# Mutating a nanobody against sulfopyruvate decarboxylase subunit beta

This nanobody covers a largely hydrophobic helical patch, together with neighbouring loops that carry charged residues, on the beta subunit of sulfopyruvate decarboxylase from Methanothermobacter thermautotrophicus. All structures here are computer models, and the effects on binding are predicted from them rather than measured.

Target sequence: MMLERIEAIERITGVLEDELVICNLGFPSRELYSIRDSPRHFYMLGSMGMASSIGLGLALSQERRVVVLDGDGSILMNLGGLVTAAAQSPGNLIIVLLDNRCYATTGSQCTYADVIDLGAVAESMGFNVIRFADDLNFEQALAMDGPVFAHVPVKPGNADVPVIDLDAEEIIERFIKEVRGATED

Starting nanobody: QVQLVESGGGLVQAGGSLRLSCAASGFTDSNPFMAWFRRAPGKEREFVAAIIWFLGIPFYTDSVKGRFTISRDHAKNTVSLQMNSLRPEDTAVYYCATNAGSLRFAYWGQGTRVTVSA

This is the structural model for those sequences.
Amino acid sequence: MMLERIEAIERITGVLEDELVICNLGFPSRELYSIRDSPRHFYMLGSMGMASSIGLGLALSQERRVVVLDGDGSILMNLGGLVTAAAQSPGNLIIVLLDNRCYATTGSQCTYADVIDLGAVAESMGFNVIRFADDLNFEQALAMDGPVFAHVPVKPGNADVPVIDLDAEEIIERFIKEVRGATED
Amino acid sequence: QVQLVESGGGLVQAGGSLRLSCAASGFTDSNPFMAWFRRAPGKEREFVAAIIWFLGIPFYTDSVKGRFTISRDHAKNTVSLQMNSLRPEDTAVYYCATNAGSLRFAYWGQGTRVTVSA
Repeated sequence: MMLERIEAIERITGVLEDELVICNLGFPSRELYSIRDSPRHFYMLGSMGMASSIGLGLALSQERRVVVLDGDGSILMNLGGLVTAAAQSPGNLIIVLLDNRCYATTGSQCTYADVIDLGAVAESMGFNVIRFADDLNFEQALAMDGPVFAHVPVKPGNADVPVIDLDAEEIIERFIKEVRGATED
Repeated sequence: QVQLVESGGGLVQAGGSLRLSCAASGFTDSNPFMAWFRRAPGKEREFVAAIIWFLGIPFYTDSVKGRFTISRDHAKNTVSLQMNSLRPEDTAVYYCATNAGSLRFAYWGQGTRVTVSA
């Protein structure tokens, strides 16, 4: 059975240990915050399309695995960033597409009869692609060599969750401290 | 208004080659993908190949990889599909399509017929 986006986020982040998480702006970030908050989470503050590029920069500048929780609109707005990520080929990057358009087209299984398959796009760029169905076992993606593109179908809609009660400065400062603390002597 | 016109279809023997062309008019920066789909008799339309218009990056369905090549010409606003090592299962009506600022292909040509005989 296809998961709600918040359920998918919970299962993905529930198997992470020290990974850094970059989460797409808006309701996806609010949903992650409501499940659990961590200085390892960067909740995107704006600039749709930038999550994957920020994730790449982190993957290249430090050793921890970086998990980007992204949407189809965000990826579409920055296809060039996806090309750059594939070309740099970082072993520690996973880009997760939380894809609510599959549900709207079939009701049971993704069809690409008139919808662009972003997994096929990522594969052609050089990503190692994993596609999840109704059983989201994210450890399978964690076991793959990066760069990984994980296609996760989700139901459309947003959970009833509060706004994030951290301001932009708090989010940025604690994330930078967490990243730098991991690399300091 | 985006208009798409396919050409280059025909009858060809298995193992042969054919080149399809799609002329676009009214194409704008909001149409980042140009694609080929096909519909065989009695089957649903299926994706064949696409190209990211401004990046020039192609992608293909598995059954055509290594045999088909999609390319684009910015000056002529055309996309082409070079089809080599054709098989009888490639027999279909081939459609050119483009999106309109989303992942959905909203604009379609009338199609061009390709028949591959054994």

Numbering runs sequentially along each chain, without an antibody scheme. Initially, the binder's Phe33 in CDR1 lies against target Leu76, Leu79, Ile116 and Val121. CDR2 covers target Leu79, Val83, Ala120 and Val121, while CDR3 forms backbone hydrogen bonds with target Asp114 and Ile116.

Each step makes one mutation in the reference, meaning the best binder design so far, and is judged against it.

## Step 1: Gly101Val

Gly101Val in CDR3 ranks worse and is dropped. The glycine has no consistent contact with the target, yet with valine the binder cannot be placed reliably. Contacts do not explain this; the loop may need a backbone shape that a branched residue resists.

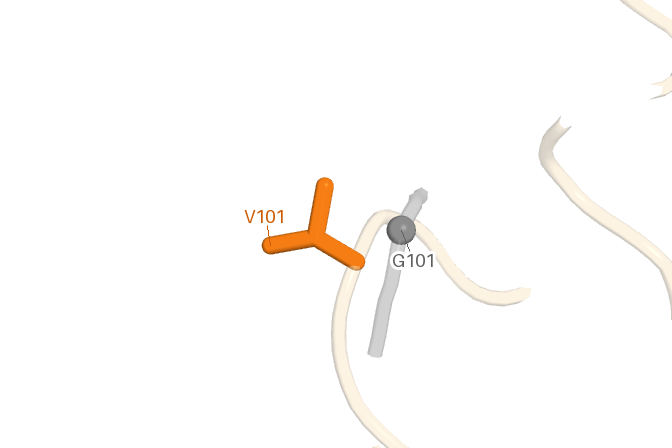
Binder mutation Gly101Val, with no target residue near enough to draw; close-ups show the old side chain in gray, the new in orange and target residues in blue. Dashes in these pictures mark polar contacts in a single prediction; the description keeps to bonds found in a majority of the models.

## Step 2: Ser102Met

With Ser102Met, the nanobody is predicted to bind more weakly, so serine stays. This CDR3 residue only grazes target Leu76, Arg101 and Ile116, and the methionine variant has no dependable binding arrangement. A long side chain may be hard to accommodate here.

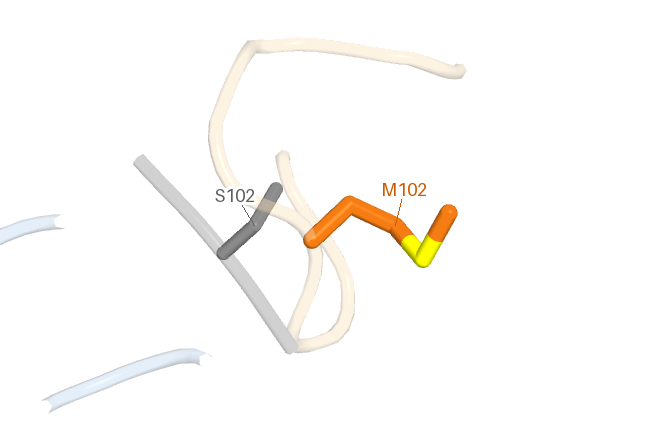
Ser102Met, with the old binder overlaid on the new pose and no target residue within drawing range.

## Step 3: Ser102Gly

Ser102Gly is expected to reduce affinity and is discarded. Serine's light contact with the target again gives way to an uncertain pose. Since both enlarging and removing the side chain hurt, serine may help set the shape of CDR3.

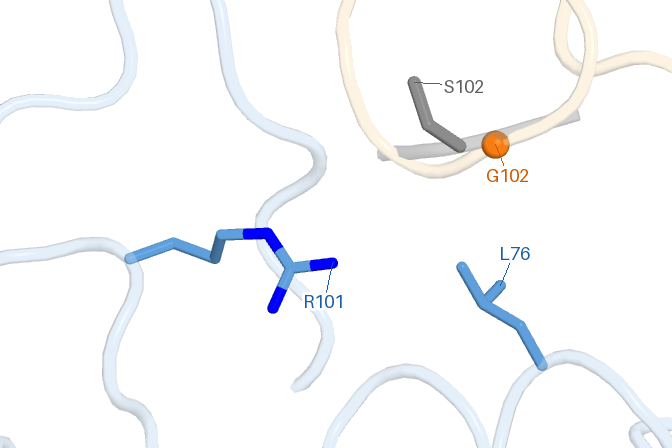
Ser102Gly beside target Leu76 and Arg101.

## Step 4: Phe105Asn

The modelled interface deteriorates with Phe105Asn, leaving the reference unchanged. In CDR3, Phe105 rests on target Ile116 and makes a backbone hydrogen bond with target Asp114. Asparagine could make the same bond but yields no convincing pose, which suggests that the large nonpolar side chain matters.

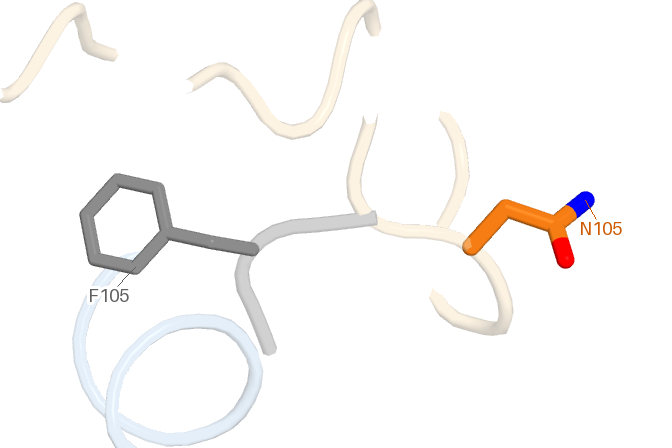
Phe105Asn, with the old binder superimposed on the new pose and no target residue close enough to show.

## Step 5: Phe59Gln

Phe59Gln in CDR2 ranks worse and is not kept. The phenylalanine covers target Ala120 and Val121, whereas the glutamine variant's placement is unclear. A flexible, polar amide is probably a poor partner for these small hydrophobic helix residues.

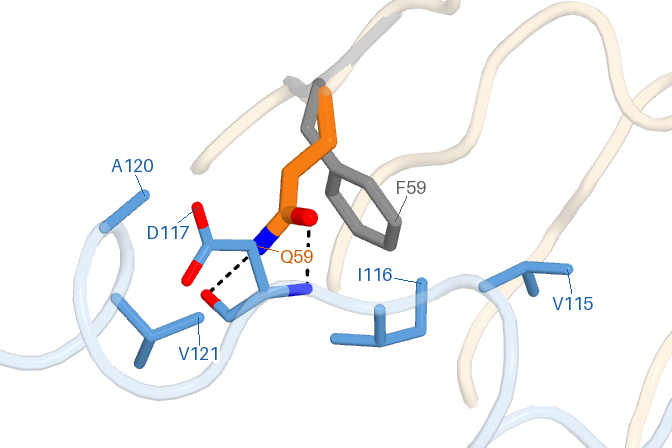
Phe59Gln, with the old binder laid over the new pose, near target Ile116, Asp117, Ala120 and Val121.

## Step 6: Ile57Asn

The Ile57Asn variant is predicted to bind more tightly and becomes the reference. This CDR2 side chain moves its contact from target Val83 to target Met125, while binder Arg104 gains packing against target Asp114. Asparagine may suit a partly exposed site where its amide can find water or polar neighbours, though the contact exchange alone does not explain the gain.

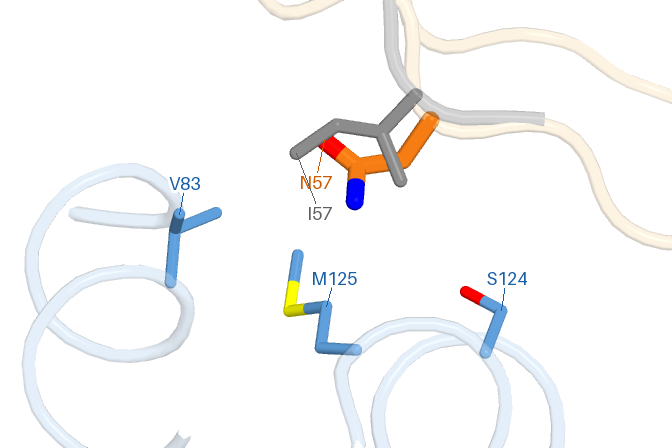
Ile57Asn among target Val83, Ser124 and Met125.

## Step 7: Leu55Ile

Leu55Ile, also in CDR2, improves the modelled interface and is carried forward. In the reference, leucine touches target Leu79 and Gly80. Isoleucine keeps Leu79 and reaches Val83 instead of Gly80. The isomers are the same size, so branching nearer the backbone probably fits this hydrophobic helix face better.

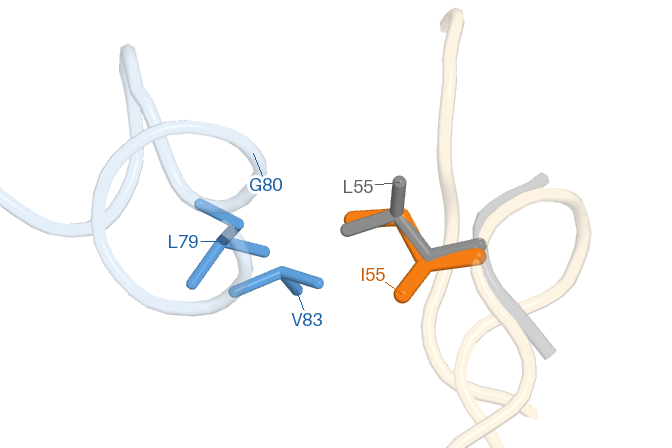
Leu55Ile against target Leu79, Gly80 and Val83.

## Step 8: Phe105Tyr

Phe105Tyr is expected to enhance affinity, and it joins the reference. Tyrosine preserves phenylalanine's backbone hydrogen bond to target Asp114 and its packing against Asp114 and Ile116. Meanwhile, binder Leu103 loses contact with target Ile116 and Leu118. Nothing in these contacts accounts for the gain, although a hydroxyl-bearing ring may be more comfortable beside an acidic residue.

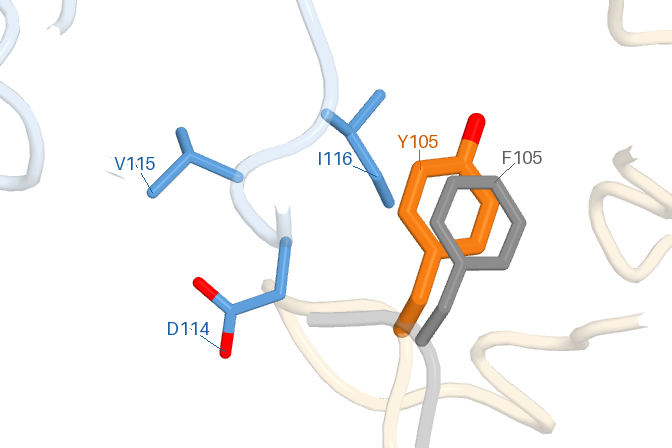
Phe105Tyr alongside target Asp114, Val115 and Ile116.

## Step 9: Arg104Tyr

Predicted binding weakens with Arg104Tyr, so CDR3 keeps its arginine. Arg104 forms a salt bridge with target Asp114, hydrogen bonds to the backbone of target Arg101, and lies against Asp114 and Val115. Tyrosine retains only the Val115 contact.

Binder Arg45 picks up a salt bridge to Asp114, but binder Ile52, Asn57 and Leu103 lose their respective links to target Leu79, Ser124 and Asp72. A charge supplied from elsewhere apparently cannot make up for these losses.

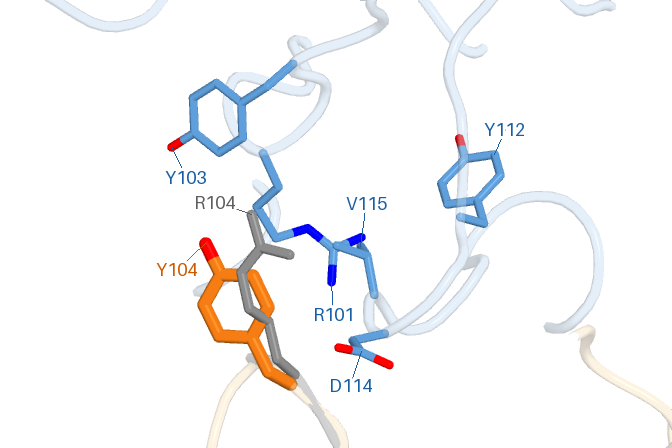
Arg104Tyr with target Arg101, Tyr103, Tyr112, Asp114 and Val115.

## Step 10: Pro58Tyr

Pro58Tyr ranks about the same, and the reference keeps proline. Either residue at this CDR2 position merely brushes target Ser124, which may explain the tolerance. Elsewhere the changes are mixed: binder Arg104 gains contact with target Tyr112 but approaches the like charge of target Arg101, and binder Asn57 loses its hydrogen bond to Ser124.

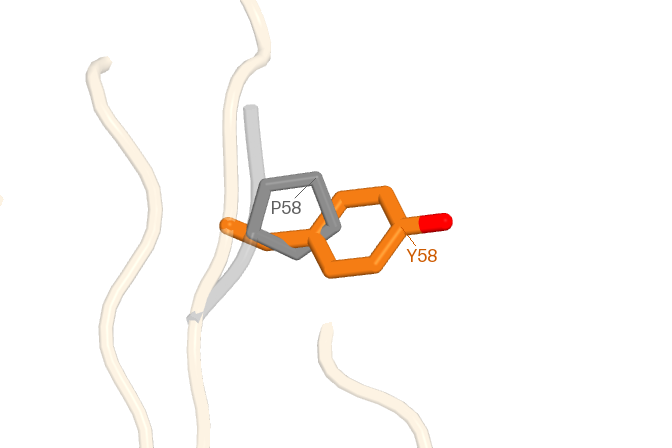
Pro58Tyr, with no target residue close enough to appear.

## Step 11: Asn57Ile

Asn57Ile, which restores the starting residue, ranks far worse and is rejected. In the current reference, Asn57 hydrogen bonds to target Ser124 as well as touching Met125. Isoleucine contacts target Val83 and Met125, but its side chain cannot make that bond. With binder Ile55 already covering Val83, a polar partner for Ser124 is plausibly worth more than extra hydrophobic contact.

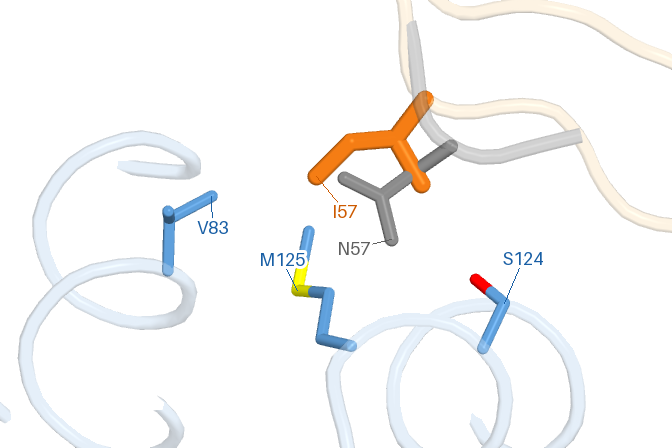
Asn57Ile next to target Val83, Ser124 and Met125.

## Step 12: Phe59Thr

Phe59Thr is expected to reduce affinity and is set aside. Where the ring spans target Ala120 and Val121, threonine reaches only Val121. Binder Leu103 regains target Ile116 and Leu118, but binder Phe33, Ile52 and Ile55 lose target Leu76, Leu79 and Val83, respectively. Taken with the glutamine result, this suggests that the ring helps seat the binder across the helices.

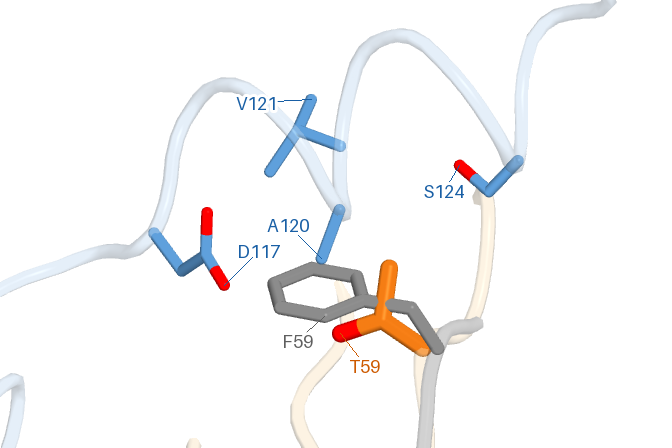
Phe59Thr facing target Asp117, Ala120, Val121 and Ser124.

## Step 13: Phe33Met

The modelled interface deteriorates sharply with Phe33Met, so phenylalanine stays. Its ring bridges target Leu76, Leu79, Ile116 and Val121, and with methionine no trustworthy pose emerges. Hydrophobicity alone seems insufficient here, perhaps because a flexible chain lacks the ring's broad, rigid surface.

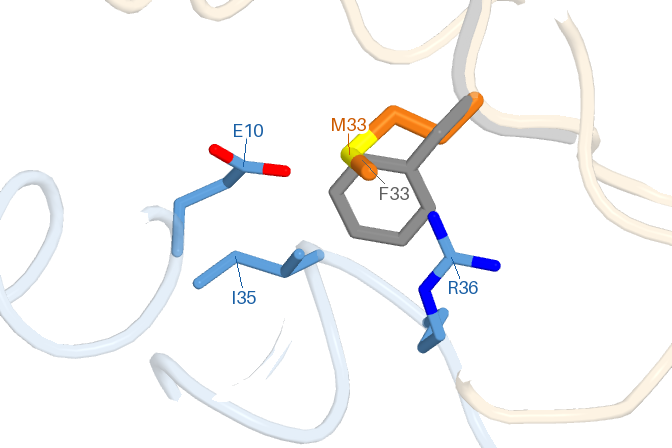
Phe33Met, with the old binder overlaid on the new pose, near target Glu10, Ile35 and Arg36.

## Step 14: Tyr105Val

The Tyr105Val variant is predicted to bind much more weakly and is dropped. Tyrosine lies along target Asp114 and Ile116, while valine leaves the binder's position unresolved. Valine may be too short to cover this loop, and its branching could disturb the backbone pairing with Asp114.

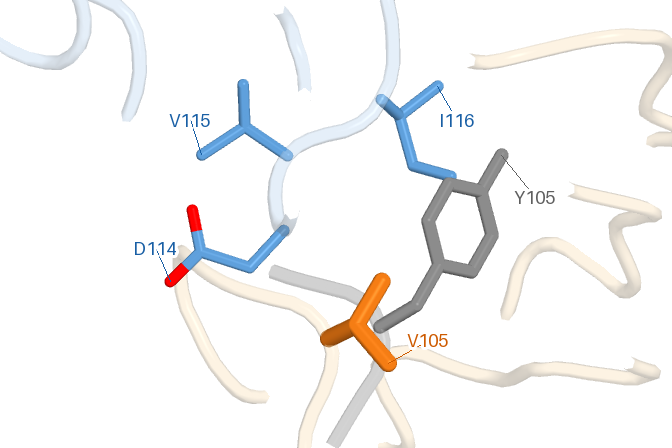
Tyr105Val by target Asp114, Val115 and Ile116.

## Step 15: Ile52Leu

Ile52Leu in CDR2 ranks worse, and the reference stands. Isoleucine sits against target Leu79, whereas leucine only skims Leu79 and Met125. Binder Ile55 also loses target Val83, and binder Leu103 loses target Asp72. As at position 55, the fit appears to depend on where the side chain branches.

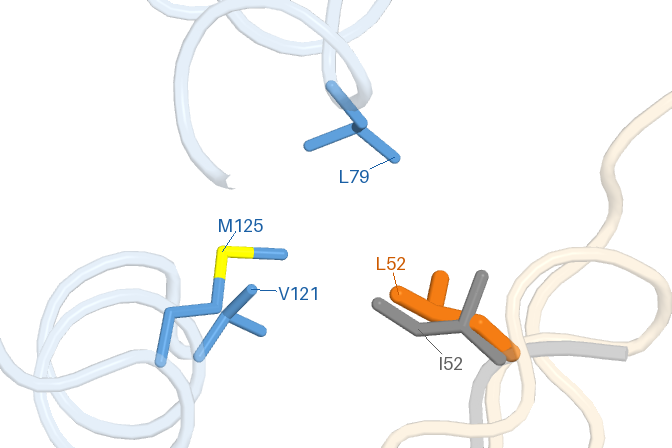
Ile52Leu near target Leu79, Val121 and Met125.

## Step 16: Tyr105Ile

Expected affinity falls with Tyr105Ile, so tyrosine is retained. Isoleucine keeps the backbone bond to target Asp114 and the packing against Asp114 and Ile116, but contacts shift elsewhere. Binder Arg45 gains a hydrogen bond to the backbone of target Ala113, and binder Phe59 reaches target Ile116 and Ser124.

In exchange, binder Phe33, Ile52 and Ile55 part from target Leu76, Leu79 and Val83, respectively. A ring at position 105 may therefore help orient the whole binder.

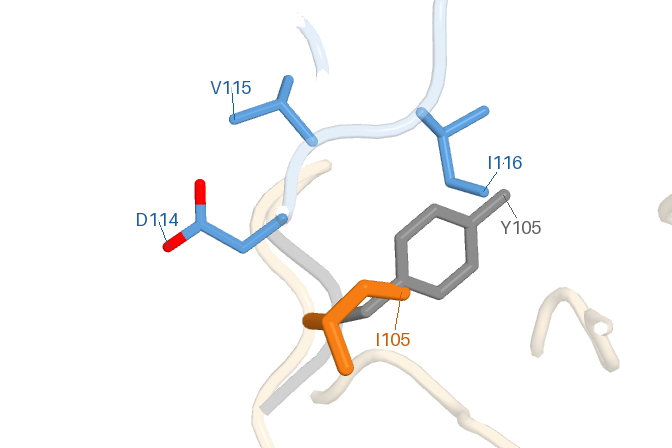
Tyr105Ile with target Asp114, Val115 and Ile116.

## Step 17: Arg104Gly

Arg104Gly ranks far worse and is discarded. It removes the side chain that pairs with target Asp114 and rests on Val115, and the binder can no longer be positioned with confidence. The penalty exceeds tyrosine's, plausibly because glycine gives up packing as well as charge and loosens CDR3.

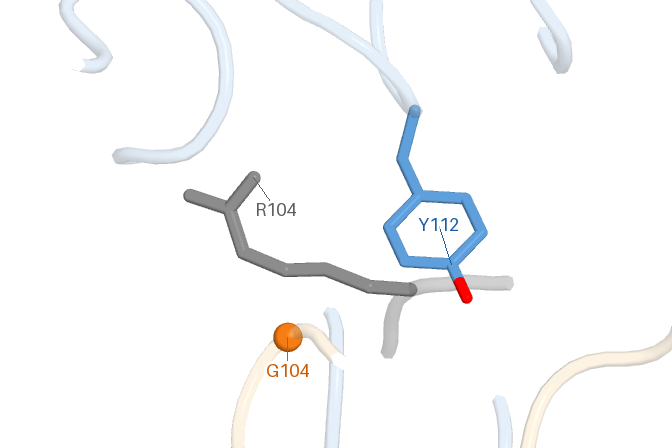
Arg104Gly, with the old binder superimposed on the new pose and target Tyr112 drawn.

## Step 18: Phe33Ile

With Phe33Ile, the nanobody is predicted to bind more weakly, and the mutation is not adopted. Isoleucine holds target Leu79 and Ile116 but misses Leu76 and Val121. Binder Asn57 also loses its bond to target Ser124, and binder Leu103 its contact with target Leu76. Isoleucine costs less than methionine, but appears too small to span the patch.

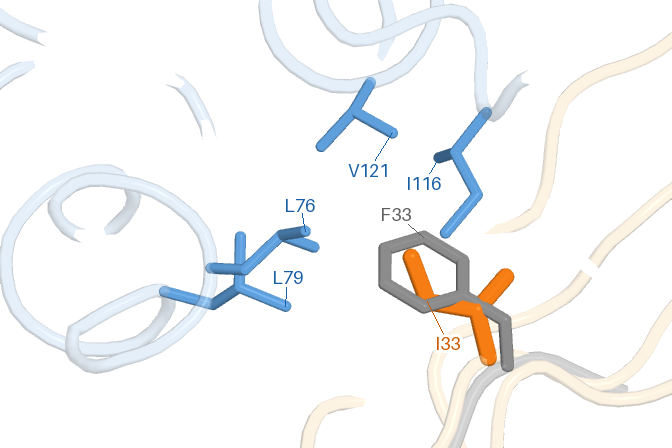
Phe33Ile amid target Leu76, Leu79, Ile116 and Val121.

## The resulting design

The best design overall is the reference from step 8, carrying Leu55Ile, Ile57Asn and Phe105Tyr. It ranks far better than the starting nanobody, with moderate confidence in its predicted interface.

Final sequence: QVQLVESGGGLVQAGGSLRLSCAASGFTDSNPFMAWFRRAPGKEREFVAAIIWFIGNPFYTDSVKGRFTISRDHAKNTVSLQMNSLRPEDTAVYYCATNAGSLRYAYWGQGTRVTVSA

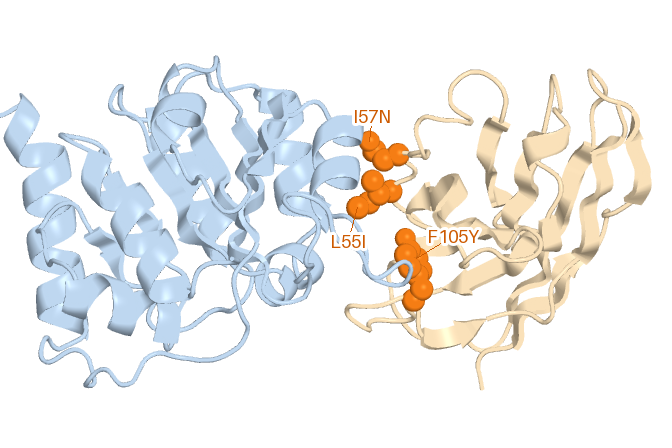
The whole final complex, with the target pale blue, the binder pale orange and the side chains changed by Leu55Ile, Ile57Asn and Phe105Tyr as orange spheres.

## What this target wants from a binder

Over the hydrophobic patch, the predictions favor broad rings and closely fitted branched side chains. Binder Phe33 spans target Leu76, Leu79, Ile116 and Val121, and binder Phe59 covers Ala120 and Val121. Against target Leu79, isoleucine is preferred to leucine at binder positions 52 and 55. Position 57 does better with polar asparagine, which can hydrogen bond to target Ser124.

Along the target's loops, the models favor keeping binder Arg104 for its salt bridge to target Asp114, and an aromatic residue, preferably tyrosine, at binder position 105. Binder Leu103 contacts target Asp72, Leu76 and Arg101, though no substitution tests its importance.

The predictions argue against replacing the rings at binder positions 33, 59 and 105 with the aliphatic or small polar residues tried, removing the charge at 104, or returning isoleucine to 57. They also favor leaving binder Gly101 and Ser102 alone: Pro58 tolerates tyrosine, but having little target contact does not by itself make a position safe to change.